Side-chain requirements of a nanobody against a thioesterase superfamily protein

Target, a thioesterase superfamily protein from Actinomycetes: MTDEQLRTRHGKSLRYMFTKVPFVAALGLELVQWDTEGVVTVRMPVSDLADNGGGTPHGGAIATLLDTAGAAAVWNGHDYERGTKGSTVSLSVNYLGAARGEAVTAEARCVRRARELNYALIEAVSESGRPVASAILTYRIVP

Starting binder, a nanobody (VHH) of 120 residues: QVQLVESGGGVVQPGRSLRLSCAASGFIFSQKVMGWYRQAPGKQRELVASILSPGGVTNYADSVKGRFTISRDNSKNTMYLQMNSLKPEDTAVYYCATIIFELFGYEEYWGQGTQVTVSS

Structure prediction before any mutation:
Amino acid sequence: MTDEQLRTRHGKSLRYMFTKVPFVAALGLELVQWDTEGVVTVRMPVSDLADNGGGTPHGGAIATLLDTAGAAAVWNGHDYERGTKGSTVSLSVNYLGAARGEAVTAEARCVRRARELNYALIEAVSESGRPVASAILTYRIVP
Amino acid sequence: QVQLVESGGGVVQPGRSLRLSCAASGFIFSQKVMGWYRQAPGKQRELVASILSPGGVTNYADSVKGRFTISRDNSKNTMYLQMNSLKPEDTAVYYCATIIFELFGYEEYWGQGTQVTVSS
Repeated sequence: MTDEQLRTRHGKSLRYMFTKVPFVAALGLELVQWDTEGVVTVRMPVSDLADNGGGTPHGGAIATLLDTAGAAAVWNGHDYERGTKGSTVSLSVNYLGAARGEAVTAEARCVRRARELNYALIEAVSESGRPVASAILTYRIVP
Repeated sequence: QVQLVESGGGVVQPGRSLRLSCAASGFIFSQKVMGWYRQAPGKQRELVASILSPGGVTNYADSVKGRFTISRDNSKNTMYLQMNSLKPEDTAVYYCATIIFELFGYEEYWGQGTQVTVSS
């Protein structure tokens, strides 16, 4: 597989996550940037679905943003000879602040690729620049 | 240690332009979200613009959209704010800032600010 063919496949993997995964699509998660391998930026817009009932994002919606961004960072640069079936093994979230009436943007970086296990760090800020959450993701990819 | 140093402020007439610079050191600049904030007399500090790492994705306050442009040069560890069509309402101290996440939280770092005054 040429480098160009590999990057095309990375793009297909990421587009699938944001268009065909129902929960991701329902939250309106948007892939904003993925041009650096192992790095992605994902935006969660304000929505009624994501709301906790008090004008800020539900902790579960935030967790979904972080999980999706981390998984996307893992797939962005993945060597498909190692496998094509992925799942989250663990997600550890630190909730650092609220995003009242604001979109939230997560930046994820894949920091380690072992045989099956992949590790990502995710940092999320509100549109006004306030810290919202951070996370560590362990993501497994198998044949 | 982390340092953020703003420059380029001054006194200008309405309709003119200024370019602010923020020189950064003490962290991996290309990996951090950077922002410009401003504080006018008697008002709370507000976000003006932000730019994601490594660049290209930007966000603006409604009051400056179409007039201000944020950018970064990662090779020079410098962020910029091009301010066009300046209005008296843009008069404020302008600060550059970043957030650096830690194991169990985060730290905010701010420059000392640069004064922009728009008056006839």

The site lay across several target strands and nearby loops. It offered nonpolar surface at Val32, Leu96, Val125 and Pro131, alongside the charges of Glu107, Arg109 and Glu123. The nanobody met it with all three complementarity-determining loops (CDRs) and with framework residues Tyr37 and Leu47. Numbering is sequential along each chain and follows no antibody scheme.

All structures and changes in binding described here were predicted, not measured. Each mutant was made from, and compared with, the best design at that point, called the parent sequence.

1. Phe101Tyr added a hydroxyl to a CDR3 ring that sat among target Leu96, Glu123, Val125, Pro131 and Ser134. The predicted effect on affinity was strongly detrimental, and Phe101 stayed. The mutant could not be placed reliably on the target. A likely reason is that this largely nonpolar niche had neither room nor a well-placed partner for a hydroxyl, which is costly to remove from water.

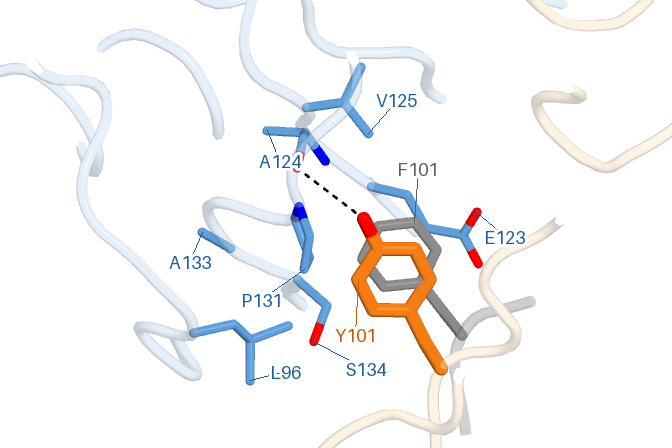
Phe101Tyr, with the old side chain in gray, the new one in orange, and target residues including Leu96, Glu123, Val125 and Pro131 in blue. In every panel, a dashed line is a polar contact in that particular model; the text goes by what most predictions agree on, which may be fewer bonds.

2. Gln31Trp replaced a CDR1 residue that lay against target Arg109 and hydrogen-bonded to it through the binder backbone. The mutant was a predicted regression from the parent sequence and was set aside. Tryptophan still touched Arg109, but the hydrogen bond was gone, perhaps because the bulky ring shifted the loop. A new salt bridge between binder Lys32 and target Glu123 apparently did not compensate.

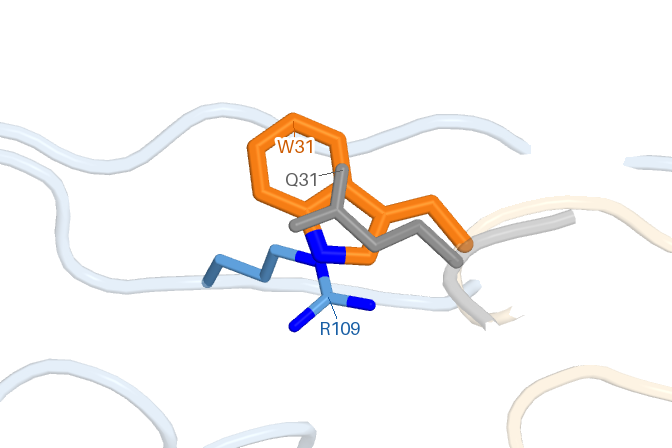
Gln31Trp, shown with target Arg109.

3. Ser53Gly removed a CDR2 hydroxyl that hydrogen-bonded to target Glu107 and Arg109. The computed call on binding was essentially no change, and serine stayed. Glycine only grazed Glu107, while binder Pro54 came to rest on target Val39. That packing may have offset the loss, or the serine's bonds may have been worth little more than bonds to water.

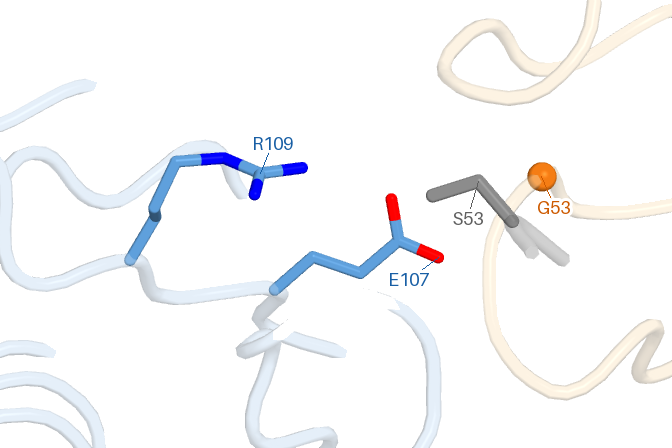
Ser53Gly, shown with target Glu107 and Arg109.

4. Leu52Pro changed a CDR2 residue that leaned on target Thr105. As I read the prediction, this was a large loss for binding, and it was not kept. No trustworthy complex emerged. Proline has less reach than leucine, lacks a backbone NH and restricts the chain, so it may have both removed packing and distorted the loop.

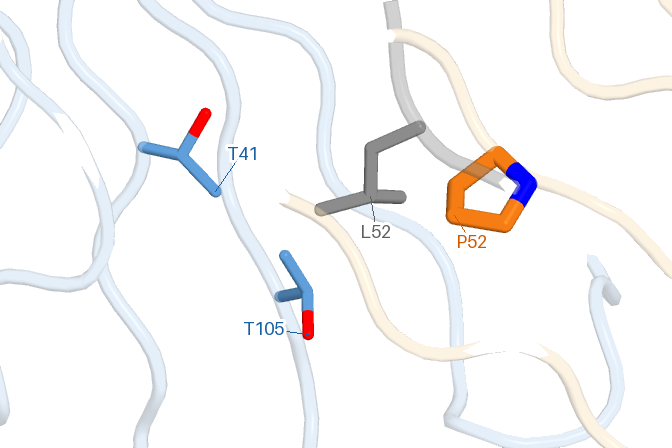
Leu52Pro, shown with target Thr41 and Thr105.

5. Tyr106His altered a CDR3 ring that rested on target Leu96 and Pro131. The expected effect on affinity was severely detrimental, so tyrosine remained. The binder's position became too uncertain for contacts to be read. Histidine is smaller and more polar, and probably covered this nonpolar patch poorly.

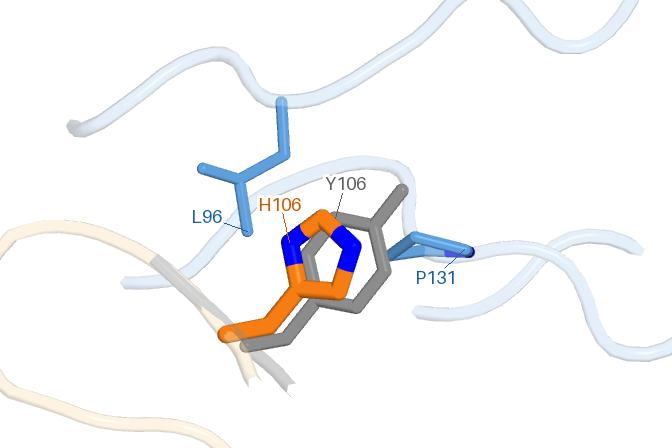
Tyr106His, shown with target Leu96 and Pro131.

6. Leu52Phe put an aromatic ring in place of the leucine against target Thr105. This was a predicted improvement and became the parent sequence. Phe52 kept Thr105 and also reached target Val125, suggesting that the larger, flat side chain covered the strands more fully. Elsewhere, binder Lys32 formed a salt bridge with target Glu123, binder Tyr37 hydrogen-bonded to the backbone of target Gly129, and binder Val57 met target Thr41. Binder Ile99 and Phe101 lost touch with target Arg130 and Val125, respectively, so the benefit may have involved a wider resettling of the interface.

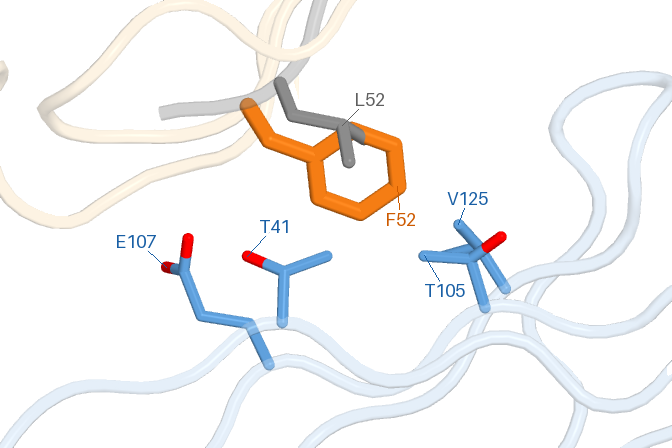
Leu52Phe, shown with target Thr41, Thr105, Glu107 and Val125.

7. Tyr106Trp enlarged the CDR3 ring lying on target Leu96 and Pro131. The modelled call on binding was a heavy loss, and the mutation was dropped. No dependable binding arrangement was found. Taken with histidine, this suggested that aromatic character alone was insufficient and that tyrosine's particular shape or hydroxyl mattered.

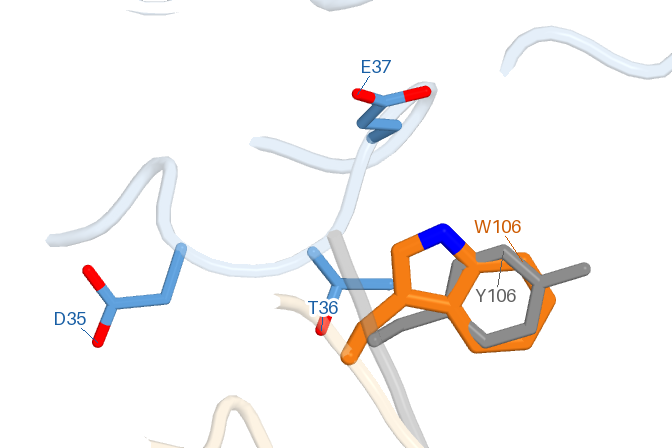
Tyr106Trp, with the old binder laid onto the new pose and target Asp35, Thr36 and Glu37 drawn.

8. Leu103Tyr changed a CDR3 residue whose backbone hydrogen-bonded to target Asn94. I read this as a predicted non-event for binding, and leucine stayed. Tyrosine made the same bond, and binder Phe101 regained target Val125. A main-chain contact can survive a change of side chain, which probably explains the tolerance.

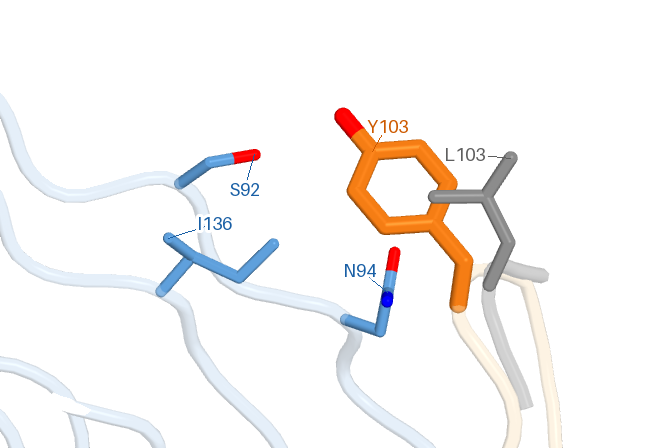
Leu103Tyr, shown with target Ser92, Asn94 and Ile136.

9. Phe52Val shortened the CDR2 side chain spanning target Thr105 and Val125. The computed effect on affinity was strongly detrimental, and Phe52 was retained. The mutant had no well-defined placement. Valine, like proline, was probably too short for a surface that leucine covered in part and phenylalanine more completely.

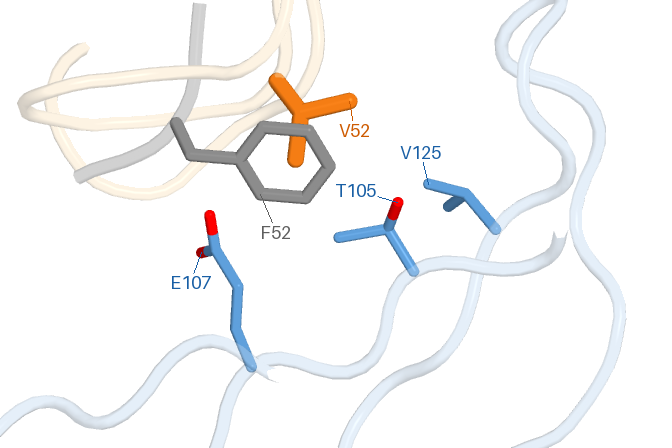
Phe52Val, shown with target Thr105, Glu107 and Val125.

10. Ser53Asp introduced a negative charge where serine hydrogen-bonded to target Glu107 and Arg109, with its backbone also bonded to Glu107. The prediction was a steep regression from the parent sequence, which stood. Aspartate hardly met Glu107, and the salt bridge from binder Lys32 to target Glu123 disappeared, although binder Pro54 and Phe101 picked up target Val39 and Val125, respectively. Because glycine had been tolerated in the earlier parent, repulsion from Glu107 is a likelier cause than the missing hydroxyl.

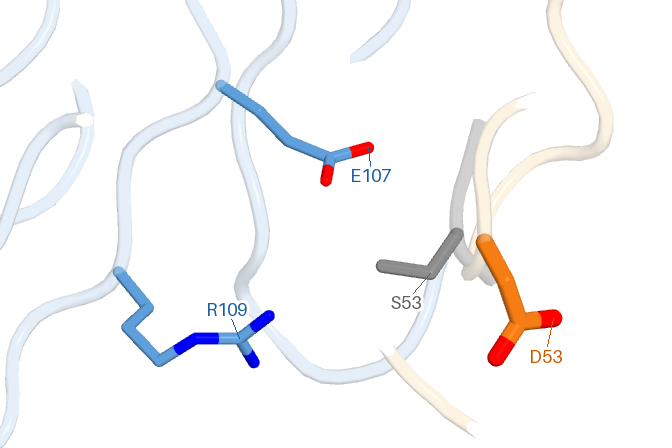
Ser53Asp, shown with target Glu107 and Arg109.

11. Tyr106Ile substituted a branched aliphatic side chain for the ring on target Leu96 and Pro131. The binding call was a large predicted loss, and tyrosine again remained. The complex could not be modelled with confidence. Hydrophobicity alone seemed no more adequate than aromaticity, pointing to a specific fit for tyrosine.

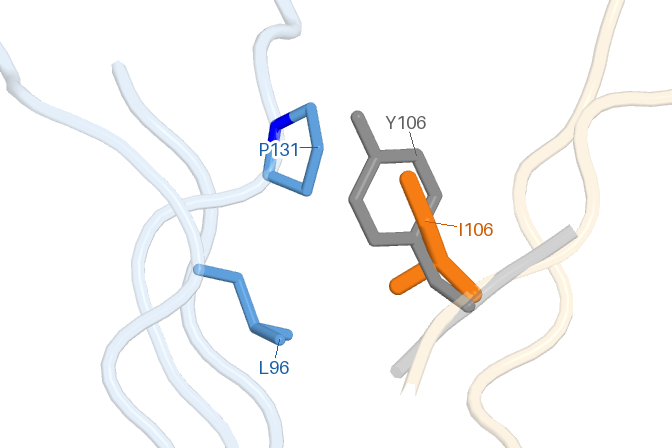
Tyr106Ile, shown with target Leu96 and Pro131.

12. Glu108Arg reversed the charge of a CDR3 residue that only brushed target Pro131. As I see it, predicted binding was about the same, and the mutation was not carried forward. Arginine hydrogen-bonded to the backbone of target Gly129. At the rim of an interface, such a bond may only repay the cost of displacing water and ordering a flexible side chain.

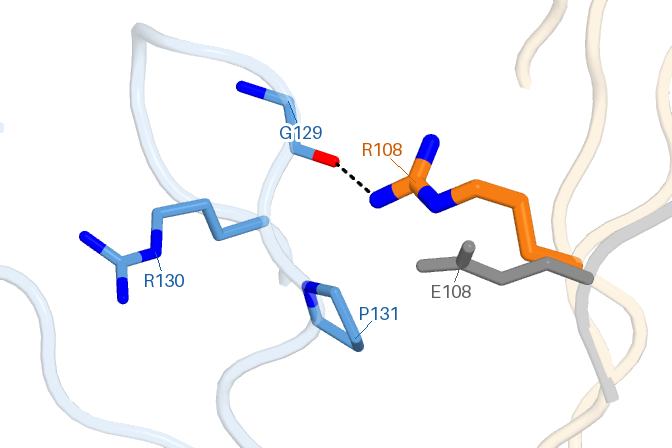
Glu108Arg, shown with target Gly129, Arg130 and Pro131.

13. Val33Arg lengthened a CDR1 residue that had no persistent contact with the target. The predicted effect on affinity was beneficial, and Arg33 joined Phe52 in the parent sequence. Arginine lay against target Val125, with no salt bridge seen. Its long hydrocarbon stem can serve as a packing surface, so reach may have mattered more than charge.

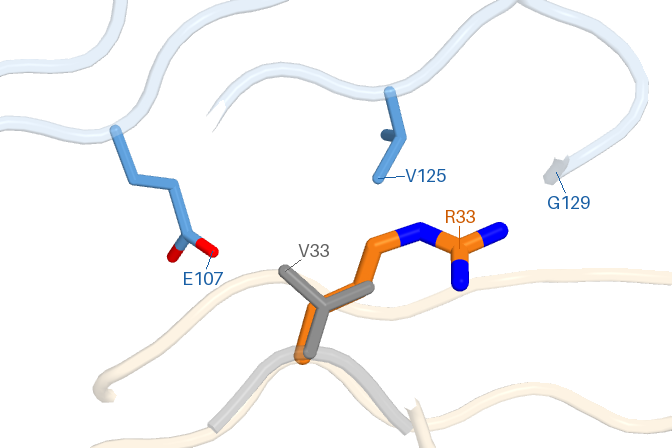
Val33Arg, shown with target Glu107, Val125 and Gly129.

14. Arg33Ser exchanged the arginine on target Val125 for a small polar residue. This was a computed regression from the parent sequence, so arginine stayed. Serine hydrogen-bonded to target Glu107 but no longer reached Val125. The new bond was apparently worth less than the packing it replaced.

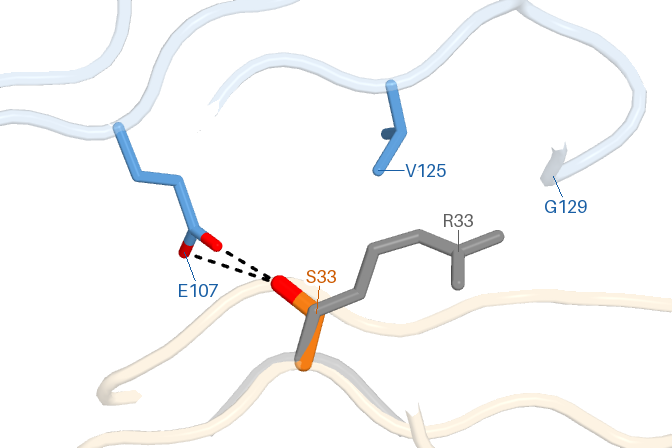
Arg33Ser, shown with target Glu107, Val125 and Gly129.

15. Pro54Thr replaced a CDR2 proline that now touched target Thr36 and Val39. The binding call was a predicted gain, and Thr54 entered the parent sequence. Threonine kept only Thr36, and binder Ser53 lost a backbone hydrogen bond to target Gln33. These contacts do not explain the gain, though relief of proline's backbone constraint is one possibility.

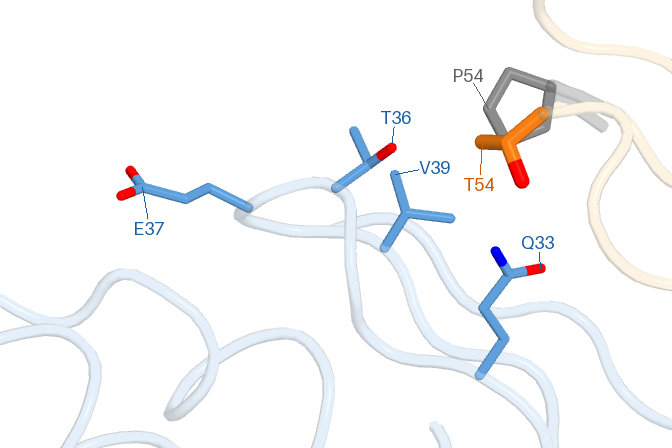
Pro54Thr, shown with target Gln33, Thr36, Glu37 and Val39.

16. Arg33Val restored the original valine, now alongside Thr54, in place of the arginine on target Val125. My reading was a predicted loss for binding, and Arg33 was kept. Valine again found no lasting partner, and binder Thr54 lost contact with target Thr36. This supported the inference that position 33 benefited from reach, whether position 54 held proline or threonine.

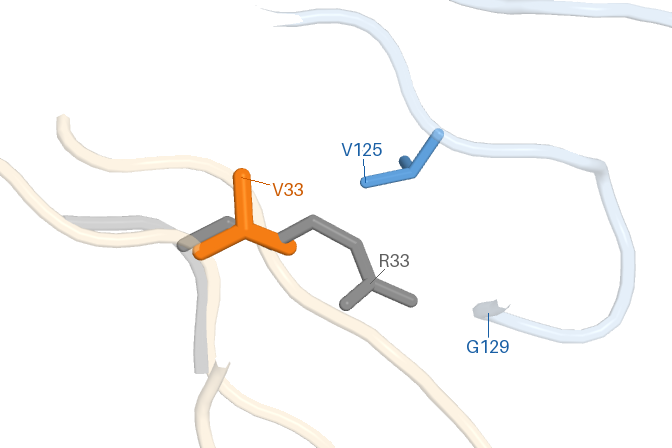
Arg33Val, shown with target Val125 and Gly129.

The best design overall carried Val33Arg/Leu52Phe/Pro54Thr. It was predicted to bind far better than the starting binder, and its interface was modelled with confidence.

Its sequence: QVQLVESGGGVVQPGRSLRLSCAASGFIFSQKRMGWYRQAPGKQRELVASIFSTGGVTNYADSVKGRFTISRDNSKNTMYLQMNSLKPEDTAVYYCATIIFELFGYEEYWGQGTQVTVSS

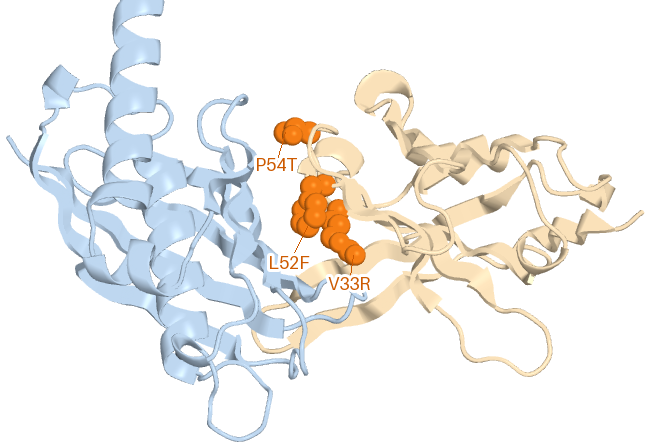
The whole final complex, with the target in pale blue, the binder in pale orange, and side chains that differ from the start as orange spheres.

For this target, the predictions favored closely fitted aromatic rings at the heart of the interface: binder Phe52 across target Thr105, Glu107 and Val125, and binder Phe101 and Tyr106 on target Leu96 and Pro131. Around these, they favored a long side chain at binder position 33, where arginine reached target Val125, and threonine over proline at position 54. Position 53 suited a small, uncharged residue beside target Glu107, and position 31 suited glutamine over tryptophan beside target Arg109. The salt bridge from binder Lys32 to target Glu123 was present in the best design, but its worth was never isolated. Binder positions 103 and 108 each tolerated the substitution tried, without benefit.

The predictions argued against short side chains at binder position 52, a negative charge at 53, an added hydroxyl at 101 and every replacement tried for Tyr106. On the whole, they favored well-fitted packing on the target's nonpolar patches over additional hydrogen bonds.